# A nanobody against 3-oxoacyl-[acyl-carrier protein] reductase

The starting design is a nanobody that lays its CDR3 loop along a strand of the target, 3-oxoacyl-[acyl-carrier protein] reductase from leotiomyceta, while CDR1 and CDR2 meet the end of a neighboring helix. All structures and outcomes here are computed rather than measured, so real binding may differ.

Target sequence: MASLEGKVIAVTGAASGIGRAVARECASRNARLALADVQRKQLEEFAKELESEGTEVTATVVDVSDSDSVDRWIGATIDHYGRLDGAANIAGIEGDEKVFLITTRSL

Starting nanobody: QVQLVESGGGLVQAGGSLRLSCAASGSISSLSRVGWYRQAPGKQRELVAVINKYGNTDYADSVEGRSTISSDNAKNTVYLQLSSLKPEDTAVYYCNARLYKGLMLDDPDDYWGQGTQVTVSS

In silico complex, binder last:
Amino acid sequence: MASLEGKVIAVTGAASGIGRAVARECASRNARLALADVQRKQLEEFAKELESEGTEVTATVVDVSDSDSVDRWIGATIDHYGRLDGAANIAGIEGDEKVFLITTRSL
Amino acid sequence: QVQLVESGGGLVQAGGSLRLSCAASGSISSLSRVGWYRQAPGKQRELVAVINKYGNTDYADSVEGRSTISSDNAKNTVYLQLSSLKPEDTAVYYCNARLYKGLMLDDPDDYWGQGTQVTVSS
């Protein structure tokens, strides 16, 4: 299992479904997480769960169709961790072409 | 509570330079980021430049290549160096400080200074 130790991975749709599973897989590989979802309650509960299991995690309510919402999330992530290494889900592990590298922003 | 005091504004001729200072009453090393905004008459307040606690910086397109933001943690001060000033840079410049707390990053604490006037004559 490839380690993500020291990496900061952003995960959209993290409150449920595939995004939640991707976040758990990244956590199992020792990634630090920046979670995003529109579902505030579920997102916060999941983030607290991961934190209680020893994962470094942040969460932001994000509407991915709203560029200002995404920009605020990325800026806050970089302010908190000092870096952002990928927007990834773990899609790249299986040759999935849905992995996108989020451009690092200090805003 | 963090208080921010801007200084260094004034009247300057087009093509000139100014260095704005934002002095914080608390330690700036505990703040997540510090930014400079400006508001010209009849316009919305707009971002100029930001620096976070890791030294990462970003600039608005309108001042890219003409501005430098930096911090001096020992003096609890953030600086904005403006050069090649144009009349359209005329505005009140505000310092903003932001602190993110907890796991949810949606509700930062924001602190604002009272502003310093920059006037660029042709």

Numbering is sequential along each chain, without an antibody scheme. In the binder's CDR3, L103 and L105 form backbone hydrogen bonds with target A59, while D106 and D107 form salt bridges with target R40. Binder R33, N52 and Y100 surround target D79, and binder Y54 rests just beyond it.

Each step alters the reference, the best design so far. Substituted residues are always the binder's, and the partners they touch are the target's.

## CDR2 and the strand beside CDR3

What does Y54->F + L103->A do? Y54 lies against H80, Y81 and G82 and hydrogen-bonds to the H80 backbone, while the L103 side chain touches A47, K48, E51 and V57. The pair is predicted to be neutral, so the reference stays. F54 keeps the packing without the hydrogen bond, and A103 keeps only its backbone bond to A59. Either both changes matter little or they offset each other.

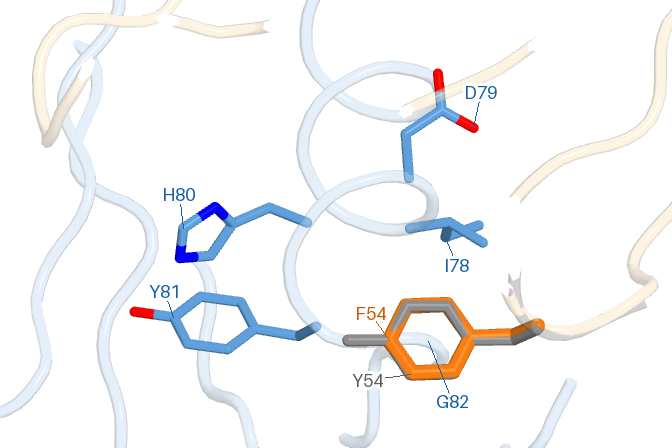
Y54->F beside target I78 to G82, with the old side chain gray, the new one orange and target residues blue. The close-ups each come from a single predicted structure, whose polar contacts are dashed; a bond that most other predictions lack is treated as absent in the text.

And Y54->F alone, which removes the hydroxyl bonded to the H80 backbone? It scores above the start and becomes the reference. The ring still covers H80, Y81 and G82, so packing appears to matter more than that bond. By comparison, trimming L103 to alanine seems to cancel this gain.

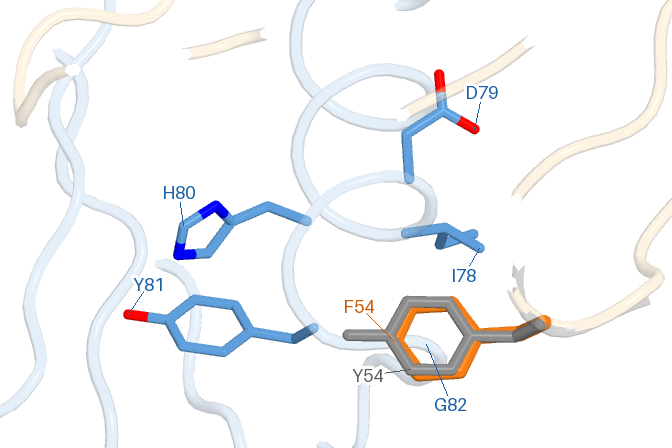
Y54->F with target I78, D79, H80, Y81 and G82.

N52 rests on D79 and hydrogen-bonds to it, so what follows from N52->T? The substitution is predicted to be deleterious. T52 hardly reaches D79, probably because its hydroxyl sits closer to the backbone than the asparagine amide does.

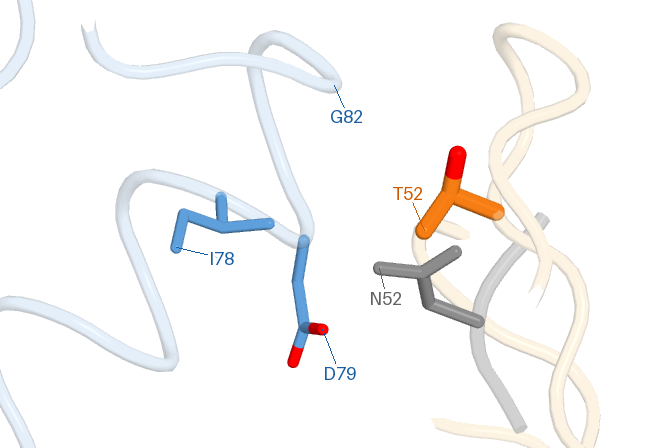
N52->T with target I78, D79 and G82.

How about N52->D + L103->I, changing that same partner of D79 and the leucine against A47, K48, E51 and V57? This scores far below the reference. D52 puts a negative charge beside D79, I103 loses E51 and V57, and binder M104 leaves R40. Charge repulsion is a plausible cause, though the step does not isolate it.

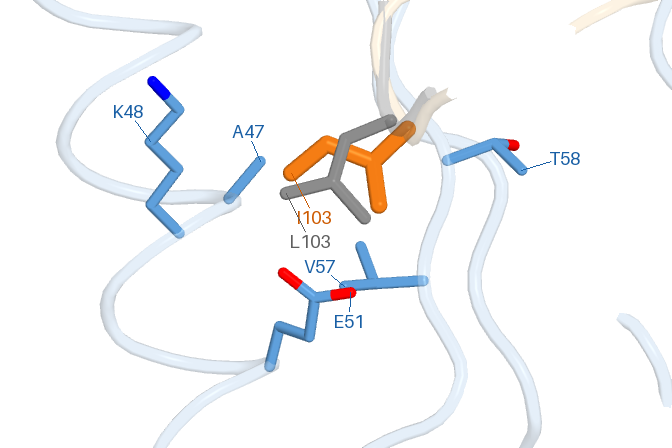
L103->I with target A47, K48, E51, V57 and T58.

What happens with L105->V, where leucine touches T58 and A76 and bonds through its backbone to A59? The change is predicted to be strongly deleterious. Valine keeps all the same partners, so the contacts do not explain the result.

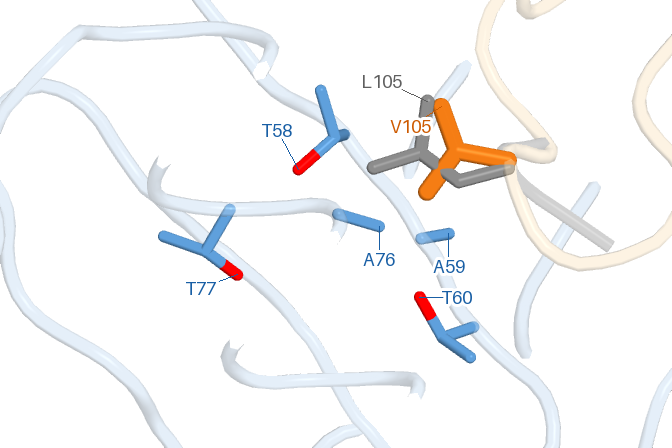
L105->V with target T58, A59, T60, A76 and T77.

## The helices on either side of the strand

F54 covers H80, Y81 and G82, and Y100 leans on A76 and D79. What comes of replacing both rings through F54->Q + Y100->M? The design scores below the reference. Its pose shifts, leaving Q54 grazing E56 and M100 on T58. Binder R33 gains bonds to the D79 and H80 backbones, but both it and N52 lose their packing on D79. One or both rings may help set the binder's position.

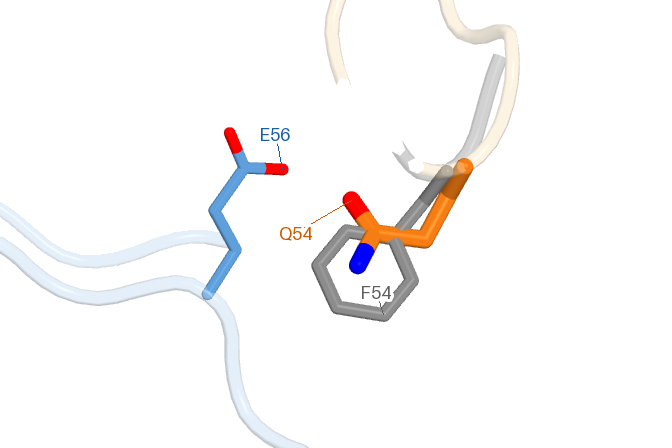
F54->Q near target E56, with the old binder laid onto the new pose.

What of L103->V + M104->T, where leucine meets A47, K48, E51 and V57, and methionine spans R40, E44 and A59? Together they are predicted to be deleterious. V103 retains the backbone bond but packs only against T58, and T104 just brushes the methionine's partners. These short, branched side chains seem unable to reach the helix well, though their separate effects are unknown.

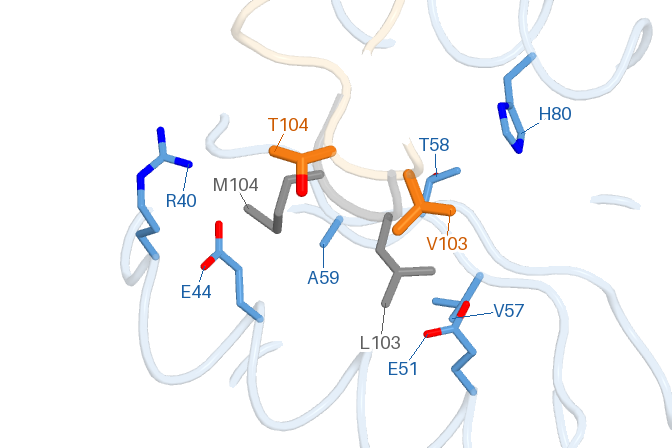
L103->V + M104->T with target R40, E44, E51, V57 to A59 and H80.

Suppose two polar side chains each grow by a carbon, as in N52->Q + D106->E? N52 bonds to D79, while D106 pairs with R40, touches T60 and V61, and bonds to the V61 backbone. The result falls below the reference. Q52 moves to Y81 and G82, E106 keeps only the salt bridge, and binder F54 trades G82 for target R32 and E56. The extra length probably puts the polar groups out of register.

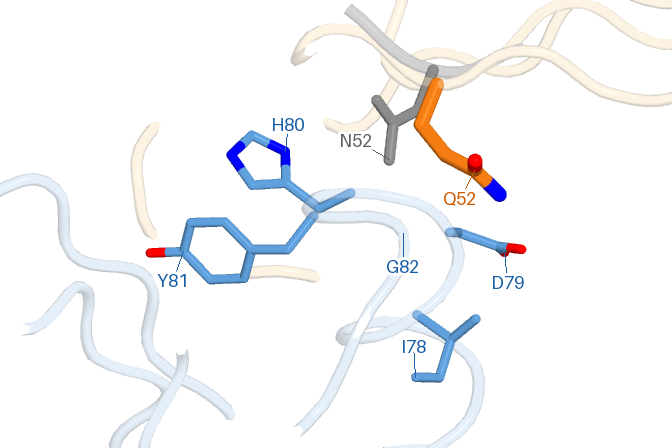
N52->Q near target I78 to G82, with the old binder laid onto the new pose.

How does F54->L fare, exchanging the ring on H80, Y81 and G82 for an aliphatic group? It scores far below the reference. L54 makes only glancing contact with Y81 and G82, suggesting that this helix end needs a broad, flat surface and that hydrophobicity alone is insufficient.

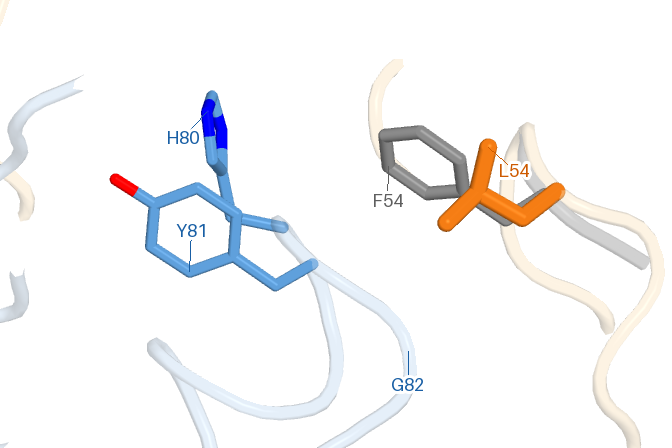
F54->L near target H80, Y81 and G82, with the old binder laid onto the new pose.

## Around target D79 and R40

In the reference, R33 packs and forms a salt bridge with D79, and L105 touches T58 and A76. What does R33->H + L105->H bring? The prediction is neutral, and the reference is unchanged. H33 hydrogen-bonds to D79, while H105 keeps T58 and the A59 backbone bond and swaps A76 for H80. Each histidine may supply roughly what it displaces.

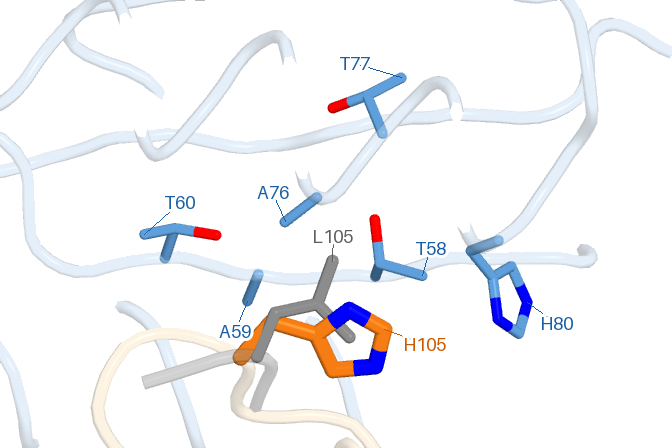
L105->H with target T58 to T60, A76, T77 and H80.

Where does Y100->D + L103->I lead, given tyrosine on A76 and D79 and leucine on A47, K48, E51 and V57? It scores below the reference. D100 merely skims H80, the I103 side chain holds only A47 and K48, and binder D106 loses its bond to V61. Replacing a ring with an acid near D79 is a likely cost, although the two substitutions are not separated here.

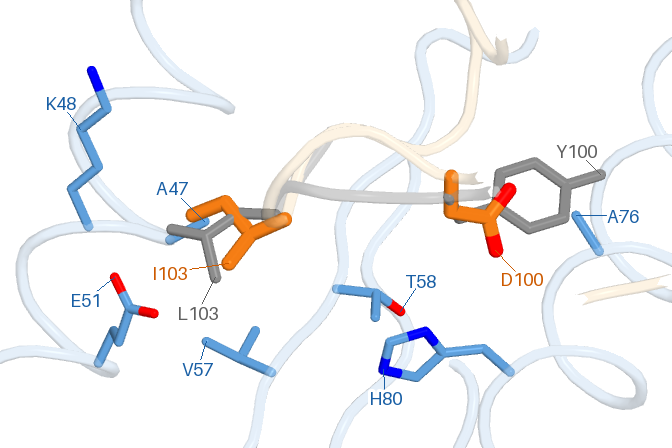
Y100->D + L103->I with target A47, K48, E51, V57, T58, A76 and H80.

What about F54->T + D106->W, altering the ring on H80, Y81 and G82 and the acid that meets R40, T60 and V61? This is predicted to be strongly deleterious. No reliable pose emerges, so new contacts cannot be described. Removing ring packing and a salt bridge together may leave too little to locate the binder.

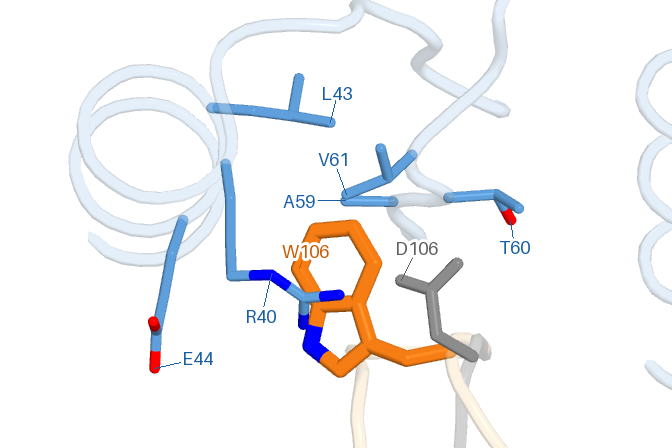
D106->W with target R40, L43, E44 and A59 to V61.

R33 pairs with D79, and M104 lies across R40, E44 and A59. How does R33->K + M104->N compare? It comes in below the reference. K33 preserves the salt bridge, while N104 exchanges the methionine's packing for a hydrogen bond to E44, and binder L105 loses its backbone bond to A59. The contacts point toward a disturbed CDR3, without clearing the lysine.

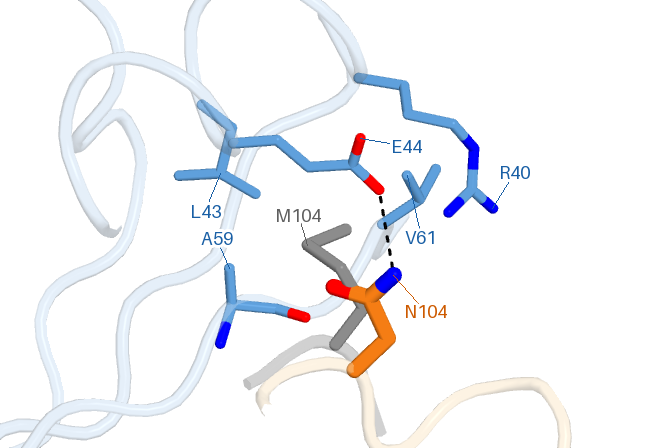
M104->N with target R40, L43, E44, A59 and V61.

What does F54->I make of the ring's site on H80, Y81 and G82? The predicted effect is strongly deleterious. I54 reaches only G82, and binder L103 loses V57. As with leucine, a branched aliphatic group seems a poor match for the surface that a ring covers.

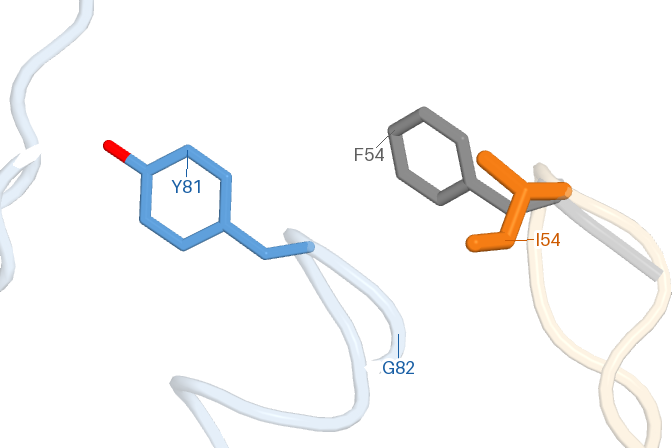
F54->I near target Y81 and G82, with the old binder laid onto the new pose.

And Y100->S, which keeps a hydroxyl but removes the ring lying on A76 and D79? It scores far below the reference. S100 has no lasting contact with the target, although binder K53 now touches H80. This single substitution suggests that position 100 needs enough bulk to reach the helix.

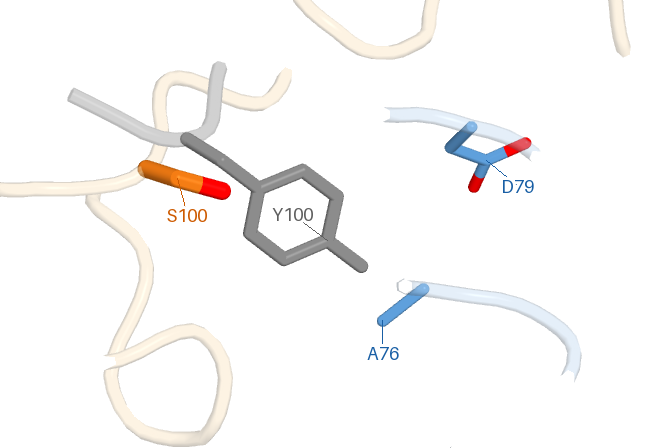
Y100->S with target A76 and D79.

D106 engages R40, T60 and V61, so what does D106->E do by itself? Glutamate is predicted to be strongly deleterious. E106 scarcely meets R40, binder M104 moves from R40 and E44 to T58, A76 and H80, and binder L103 loses E51. Since the charge is unchanged, the shorter reach of aspartate is probably what suits this site.

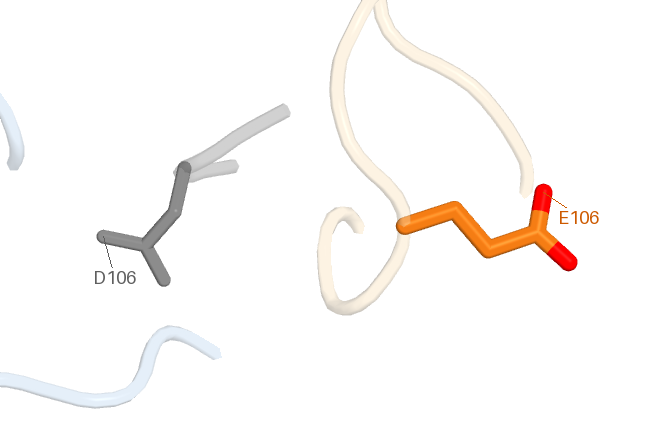
D106->E with the old binder laid onto the new pose and no target residue close enough to draw.

What if the step is L103->R + D106->E, changing the leucine on A47, K48, E51 and V57 along with that same aspartate? The pair scores below the reference. R103 keeps A47 and K48 and forms a salt bridge with E51, while E106 pairs with R40 but misses T60 and V61. The drop is smaller than with D106->E alone, so arginine may partly compensate in this setting.

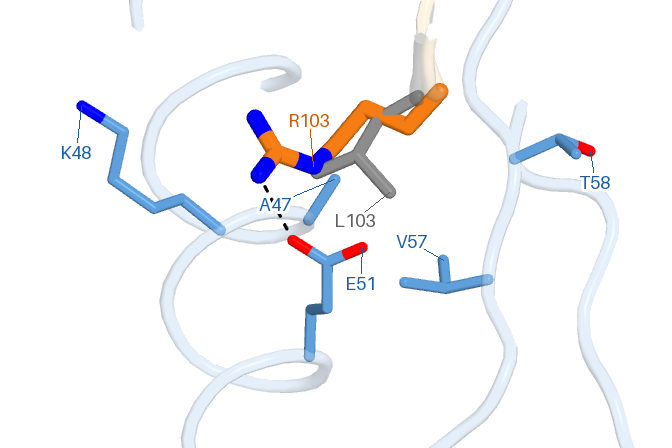
L103->R with target A47, K48, E51, V57 and T58.

## CDR1 and the rim of the site

What results from R33->I + N56->Y, where arginine pairs with D79 and asparagine lightly brushes I78 and G82? The design scores far below the reference. Its pose is too uncertain to read. Isoleucine cannot offer D79 the polar partner that arginine, lysine or histidine can, but the bulk of the new tyrosine could also be responsible.

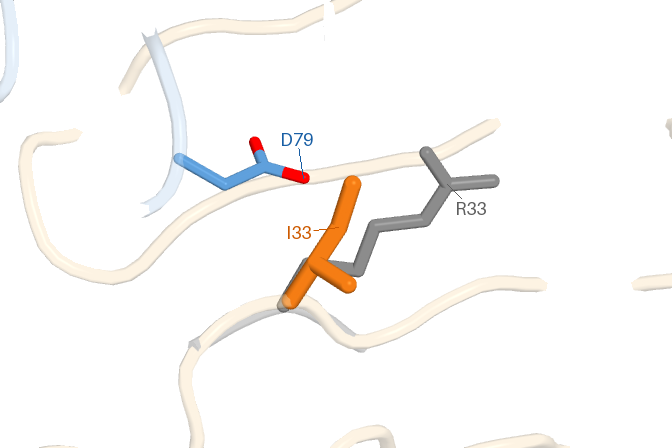
R33->I near target D79, with the variant laid onto the earlier design's pose.

How does S32->D + L103->I turn out, with serine only grazing D79 and leucine against A47, K48, E51 and V57? The pair is predicted to be beneficial and becomes the reference. D32 still hardly meets D79, and I103 keeps A47, K48, E51 and the A59 backbone bond while losing V57. These contacts do not account for the gain, and neither substitution can take the credit alone.

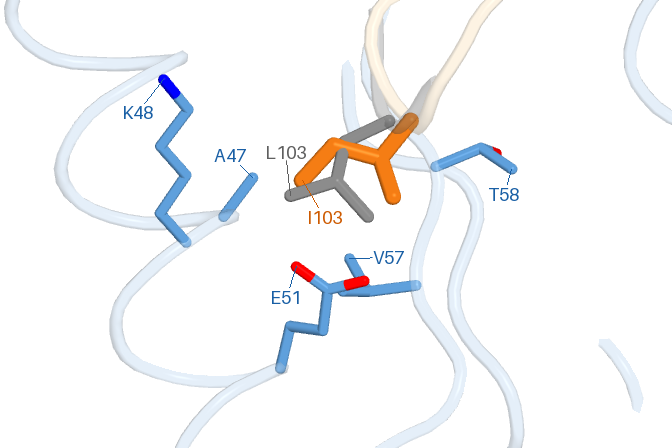
L103->I with target A47, K48, E51, V57 and T58.

## The whole interface

The best design overall carries S32->D + Y54->F + L103->I. It scores above the start, and its interface is predicted with moderate confidence.

Final nanobody: QVQLVESGGGLVQAGGSLRLSCAASGSISSLDRVGWYRQAPGKQRELVAVINKFGNTDYADSVEGRSTISSDNAKNTVYLQLSSLKPEDTAVYYCNARLYKGIMLDDPDDYWGQGTQVTVSS

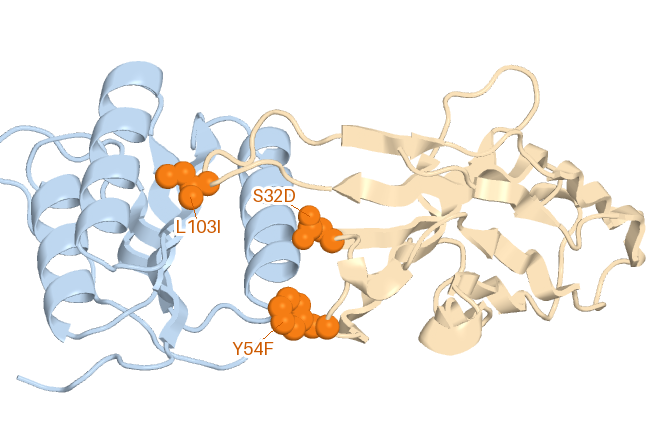
The final complex, with the target pale blue, the binder pale orange and side chains that differ from the start as orange spheres.

What, then, does this target want from a binder? Along its strand, the predictions favor a CDR3 whose positions 103 and 105 bond to the backbone of target A59. They favor leucine at 103, or isoleucine together with binder D32, and methionine at 104 to reach the adjacent helix. Leucine suits 105, where valine fares badly and histidine is tolerated alongside binder H33. Position 106 is best served by aspartate, which engages both target R40 and the V61 backbone. Every design with glutamate there scores lower.

At the other helix, the predictions favor aromatic rings: phenylalanine at binder position 54 over target H80, Y81 and G82, and tyrosine at 100 against target A76 and D79. They also favor keeping binder R33 and N52 as polar neighbors of D79. They argue against aliphatic residues at 54, small ones at 100 and threonine at 52, and, less certainly, against acids at 52 or 100. Across this site, matching charge or hydrophobicity is often not enough, and the modelled interface depends on side-chain length and shape as well.